The starting design is an 82-residue minibinder that lays its first and third helices against a mostly helical face of the ribosomal processing cysteine protease Prp from Thermincola.

Target: MINVDVFYNNLGQVIGFEAKGHGLGPDRIEKYDLICCAVSVLTITTANGITDYLQVQPAELSVDDGWLRLVLPTAPDGSLALDDWRKGQIDALLGSMVMGLEELVRDYGDYVQLKKRRWTS

Starting binder: MSDLEVFKEAIKVIKENATDEEVREKAEKVEEILDGMSDDSIPPSVLMARQVLMILRAVENGDDKKASEKIEALIEFLKSIQ

The predicted pose of the binder on its target:
């Protein structure tokens, strides 16, 4: 079972996510390698778009085989601690990732689950 | 892991899971194209991620014709940006 948690602040903005169980390494012994790969493609390219393309340093970034956690820097009021241009680009990147993951849940819900969680720092 | 590395791994997984010879042959062509690229030359990753996602889903569903068509579209996309 692949689990993705998407974190929302009190303004309804996505401020992070955590994906587990999508590993492409030796621990992927079950027969859903293609769906694990689909989750990996969506989540890893989104994370790289944030860190490498937008040059955003996350508040949290954890990467391991079958585990990816990214949390964006927030201000004390819970808003993203970034300039408006980066906020808009991140909203598009994370929105696109969530749409792709929701498509996977609709078609492969036995393998993929997505939960939307309120972020409380 | 760079986007290029993620896409190369995805194509490898497609190859390993596809039973259709045409699908495997086209996946090998994508591997050759990606092997000739650098991280700086990778296309817009959001668009490519969606194309790769469609191929992964087609192979998972056992739809060899769709998988072959989508890989061919990916080959044409990669050629268009070289």
């Amino acid at each position: 079972m692949i689990n993705v948690d998407v974190f929302y602040n009190n303004l309804g903005q996505v401020i992070g996510f955590e994906a587990k169980g999508h590993g492409l390494g030796p621990d992927r012994i079950e027969k859903y390698d293609l769906i694990c790969c689909a989750v990996s493609v969506l989540t890893i390219t989104t994370a790289n778009g944030i860190t490498d393309y937008l040059q955003v340093q996350p508040a949290e970034l954890s990467v391991d085989d079958g585990w990816l956690r990214l949390v964006l820097p927030t201000a004390p009021d819970g808003s993203l601690a970034l300039d408006d241009w980066r906020k808009g680009q991140i909203d598009a990147l994370l929105g696109s990732m969530v749409m792709g993951l929701e498509e996977l849940v609709r078609d492969y819900g036995d393998y993929v689950q997505l939960k939307k969680r309120r972020w409380t720092s | 892991m760079s986007d290029l590395e993620v896409f190369k791994e995805a194509i490898k997984v497609i190859k390993e899971n596809a039973t259709d010879e045409e699908v495997r042959e086209k996946a090998e062509k994508v591997e050759e194209i990606l092997d000739g690229m650098s991280d700086d030359s990778i296309p817009p990753s959001v668009l490519m991620a969606r194309q790769v996602l469609m191929i992964l889903r087609a192979v998972e569903n056992g739809d060899d014709k769709k998988a072959s068509e989508k890989i061919e579209a990916l080959i044409e996309f990669l050629k268009s940006i070289q």

Binder helix 1 runs along the target's L34, C37, V41, I44 and T45. Helix 3 covers the target's L34, A38, L42 and L104 and forms salt bridges with its E103 and D107. All structures and outcomes here come from computation, with nothing measured in an assay. Each candidate makes replacements in the reference, the best binder so far.

Binder L56 rests on the target's L34, C37 and A38. What does L56K do?

Prediction: It is severely damaging, and no reliable pose emerges. A charged amine is probably costly to bury in this nonpolar patch.

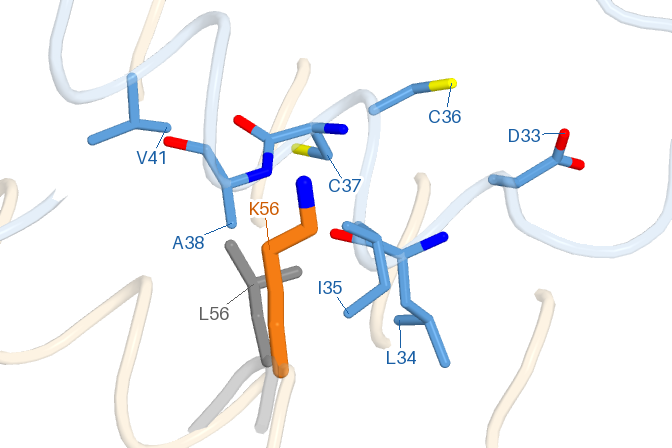
L56K, overlaid on the reference pose near target L34, C37 and A38, with the old side chain gray, the new one orange and target residues blue. These views use one predicted model apiece and draw its polar contacts as dashes; the text follows the consensus of the predictions, so the two can differ.

How does L56R fare against the same three target residues?

Prediction: It scores far below the reference. Arginine reaches all three, but the binder loses its packing on target L104 and the R50 salt bridge to target E103. Accommodating a long, charged group may disturb helix 3.

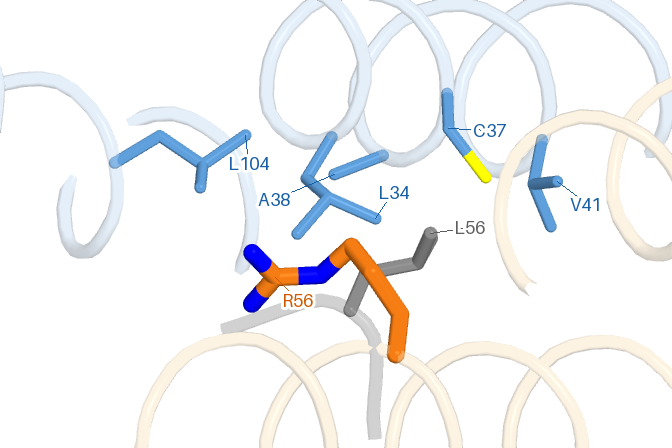
L56R beside target L34, C37 and A38.

Binder R57 pairs with the target's E103 and D107 and lies against L104 and Y108. What follows from R57M?

Prediction: A stronger binder is expected, and it becomes the reference. Methionine gives up both salt bridges, keeps the packing, and hydrogen-bonds through its backbone to target Y108. Nonpolar contact seems to matter more here than charge pairing.

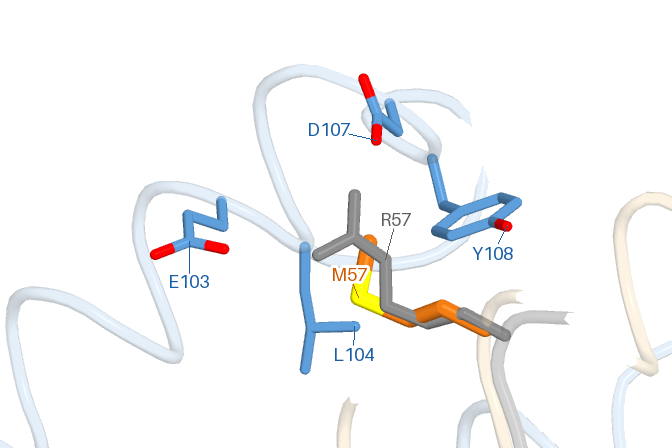
R57M with target E103, L104, D107 and Y108.

Binder V13 touches the target's L34 and C37, while E60 touches L34, I35 and Y108. What about V13Y+E60F?

Prediction: The pair is deleterious. Tyrosine reaches the target's L24, R28 and D33, and phenylalanine adds K31 and Y111, but binder A49 and V52 lose hold of target T45 and V41. The rings may shift the binder, though neither can be blamed individually.

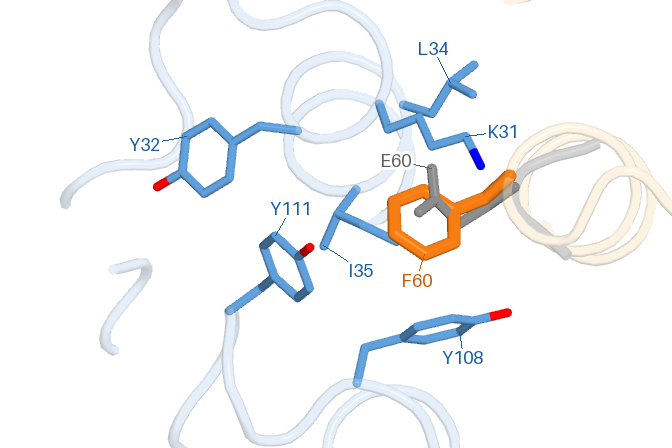
E60F among target K31, L34, I35, Y108 and Y111.

Binder L56 sits on the target's L34, C37 and A38. How does uncharged L56Q compare?

Prediction: A much weaker binder is expected. Glutamine loses target C37, and binder L53 comes off target A38. Even without a charge, a polar group appears ill suited to this patch.

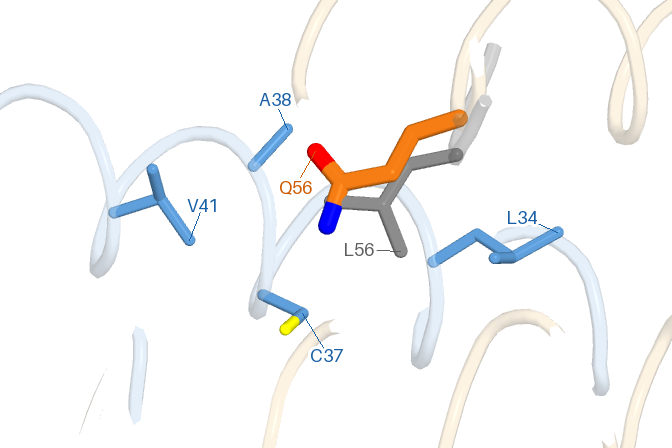
L56Q near target L34, C37 and A38.

Binder D3 lies against target T45 and hydrogen-bonds to N48. What does lengthening it with D3E do?

Prediction: The candidate falls far below the reference. Glutamate still touches target N48 but loses the hydrogen bond and the T45 contact, suggesting that the extra carbon overshoots.

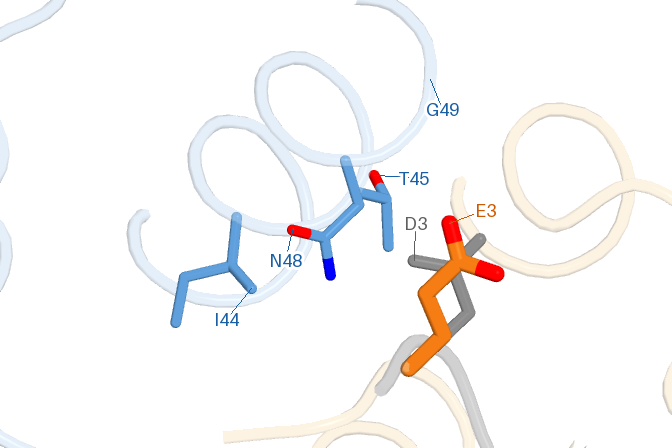
D3E beside target T45 and N48.

Binder P43, in a loop, only grazes target Y53. Does P43N make a difference?

Prediction: It is neutral, so proline stays. Asparagine settles against target Y53, but this peripheral contact apparently adds little.

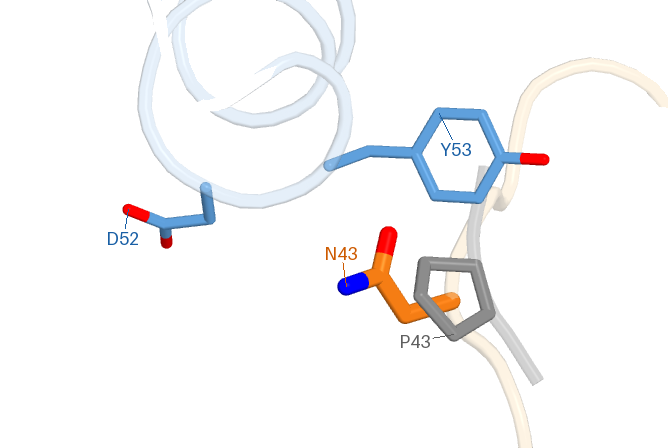
P43N near target D52 and Y53.

The backbone of binder M1 hydrogen-bonds to target N48. How does M1Y fare?

Prediction: It scores below the reference. The hydrogen bond survives and the ring gains the target's L24 and I44, so the contacts do not explain the decline.

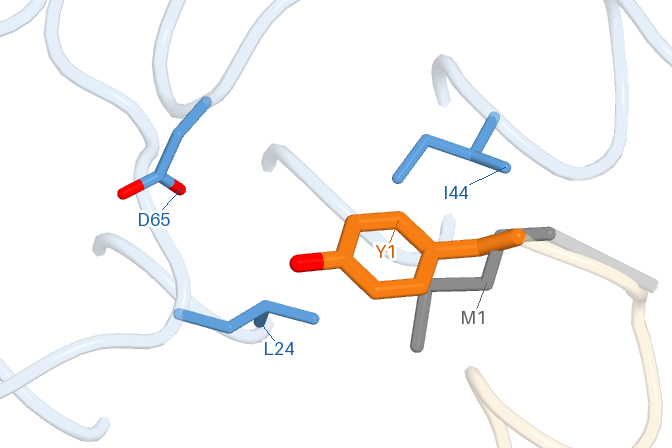
M1Y with target L24, I44 and D65.

Binder D3 still meets the target's T45 and N48. What happens with D3N?

Prediction: It is beneficial and is carried forward. Asparagine keeps the T45 packing and N48 hydrogen bond, while binder V46 gains target S96. The amide preserves aspartate's reach and is probably easier to bury than a charge.

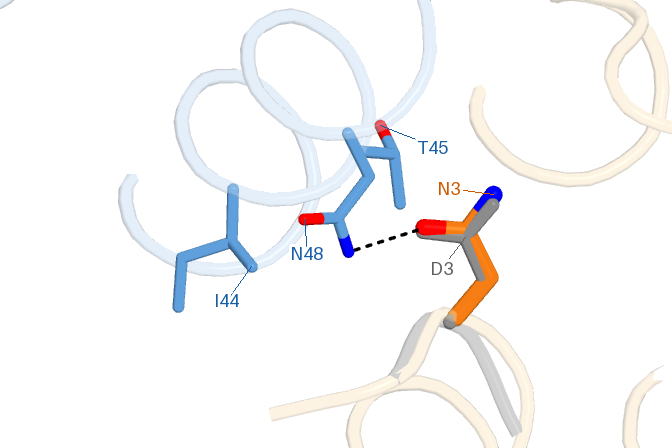
D3N beside target I44, T45 and N48.

Binder F7 leans on target T45, and E60 on L34 and Y108. What comes of F7Y+E60A?

Prediction: The pair is advantageous, and both replacements enter the reference. Tyrosine stays on T45, while the alanine backbone hydrogen-bonds to the target's K31 and Y108. Binder N61 adds a backbone bond to Y108, and M57 trades that residue for target D107. A smaller side chain may let helix 3 approach more closely, but neither replacement is tested alone.

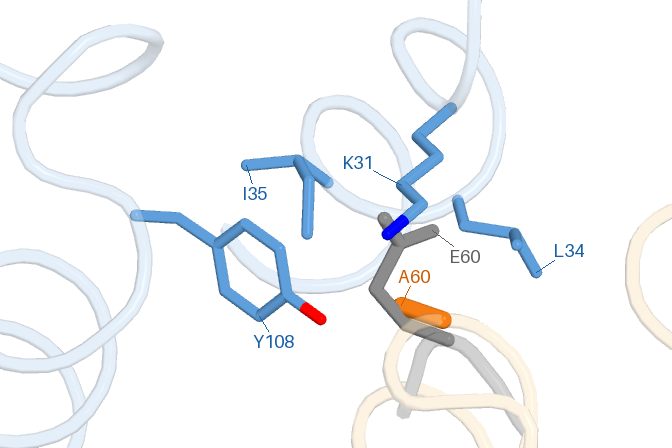
E60A with target K31, L34, I35 and Y108.

Binder Y7 now covers target T45. What is the effect of Y7S?

Prediction: It is strongly deleterious. Serine makes no lasting contact, and the binder also loses contacts with the target's Y53, S96 and E103. A large side chain here likely steadies the wider interface.

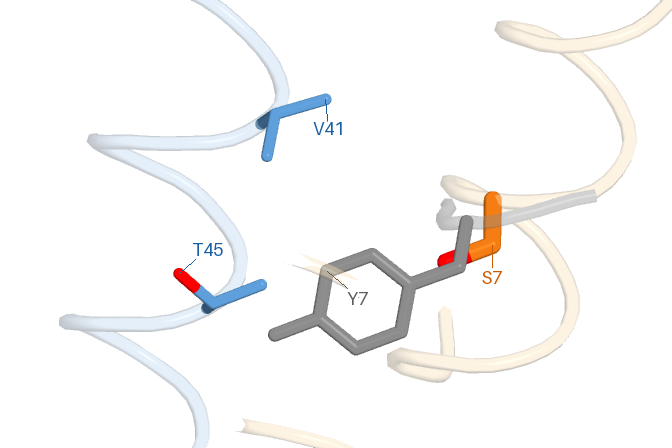
Y7S near target V41 and T45.

Binder N17 touches target L34. How does N17F compare?

Prediction: It scores level with the reference and is not kept. The ring adds the target's I29, E30 and K31, but this edge may be too exposed to reward extra packing.

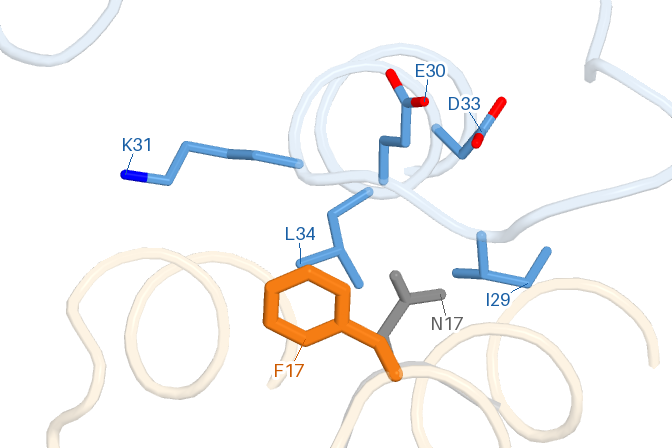
N17F beside target I29, E30, K31 and L34.

Binder R50 lies on target M99 and forms a salt bridge with E103. What does R50H change?

Prediction: It is tolerated without gain, and arginine remains. Histidine instead touches target L42 and hydrogen-bonds to the side chain and backbone of S96, which may offset the lost salt bridge.

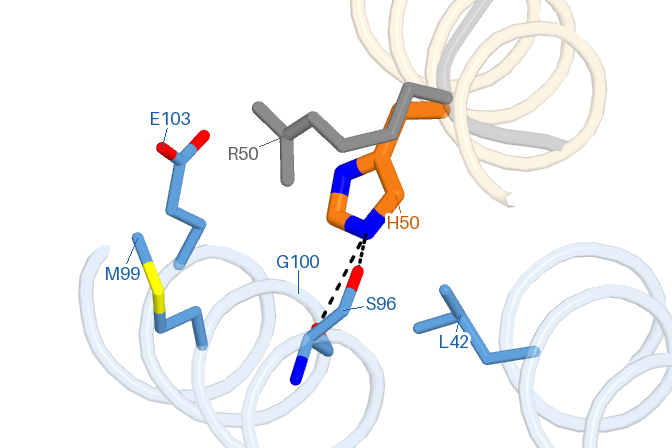
R50H among target L42, S96, M99 and E103.

Binder V13 contacts the target's D33, L34 and C37. And V13I?

Prediction: The result is neutral, leaving valine in place. Isoleucine meets the same three residues, so its extra carbon seems to fit without contributing much.

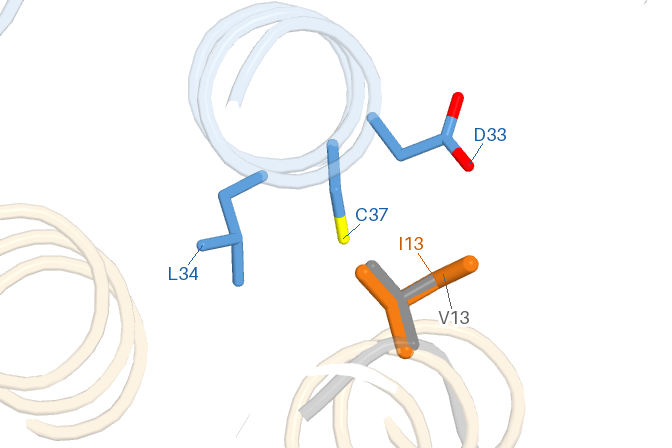
V13I against target D33, L34 and C37.

Back at binder N17, next to target L34, what does N17H do?

Prediction: It scores about the same, and the reference stands. Histidine hydrogen-bonds to the target's E30 backbone and adds D33, while binder L56 loses target L34. As with phenylalanine, the position appears permissive.

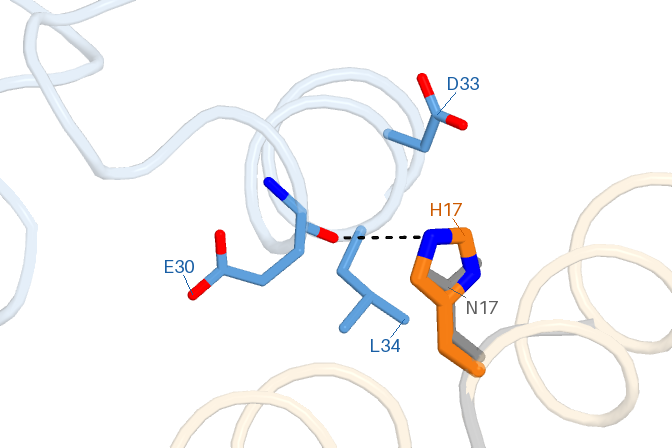
N17H with target E30, D33 and L34.

Binder L56 occupies the patch formed by target L34, C37 and A38. How does the larger L56W fare?

Prediction: It is highly damaging. Tryptophan hydrogen-bonds to the target's L34 backbone and spreads to I35, L104 and Y108, but binder V46, V52 and L53 each lose a contact. Its bulk probably displaces helix 3, suggesting that size matters here as well as polarity.

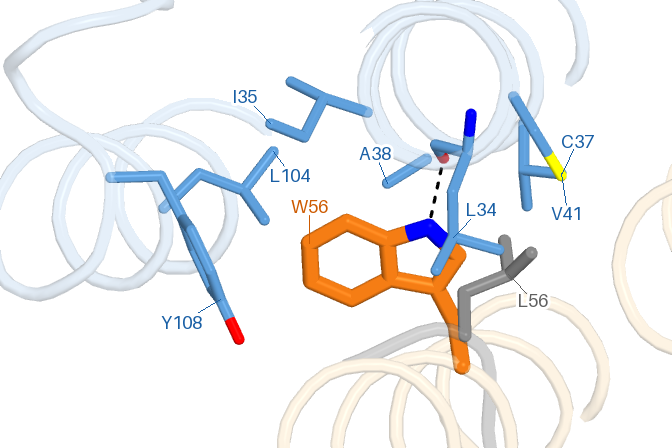
W56, from L56W, among target L34, I35, C37, A38, L104 and Y108.

Binder V6 rests on the target's V41 and I44, and R50 engages M99 and E103. What follows from V6F+R50Y?

Prediction: The candidate is expected to be a far weaker binder. Phenylalanine adds target S40, tyrosine exchanges arginine's partners for G100, and binder A60 loses its backbone bond to target Y108. Crowding is plausible, but the two effects cannot be separated.

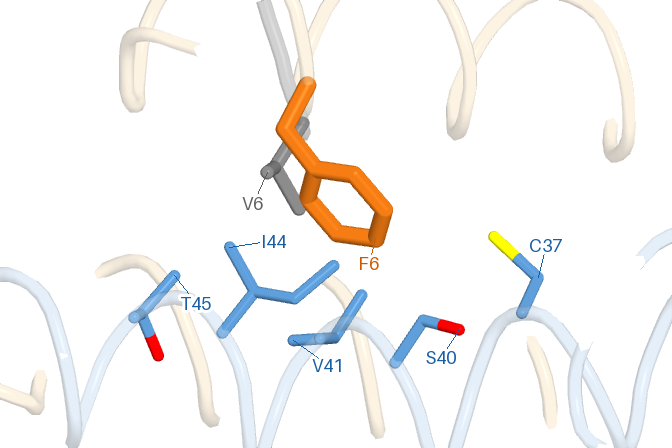
V6F beside target S40, V41 and I44.

The best design overall carries D3N+F7Y+R57M+E60A. It scores far above the starting design, with a confidently predicted interface.

Final binder: MSNLEVYKEAIKVIKENATDEEVREKAEKVEEILDGMSDDSIPPSVLMARQVLMILMAVANGDDKKASEKIEALIEFLKSIQ

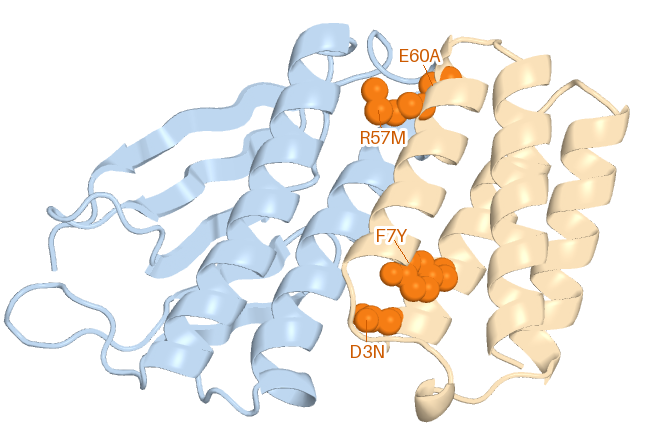
The final complex, with the target pale blue, the binder pale orange and side chains that differ from the start as orange spheres.

For this target, the predictions favor a nonpolar core of closely fitted side chains. Binder position 56 prefers leucine over target L34, C37 and A38, flanked in the model by binder L53 and V6 on the neighboring hydrophobic surface. Position 7 favors an aromatic ring over target T45, position 3 a short, neutral amide that hydrogen-bonds to target N48, and position 57 methionine over arginine beside target L104. Alanine at 60 suits backbone bonding to target K31 and Y108, although its support comes only from a paired replacement.

There is some latitude at binder positions 17 and 43, and for isoleucine at 13 or histidine at 50. The predictions argue against charged, polar or oversized residues at 56, glutamate at 3, serine at 7 and tyrosine at 1. They also discourage adding rings merely to touch more of the target, since such contacts often bring no gain or coincide with losses elsewhere.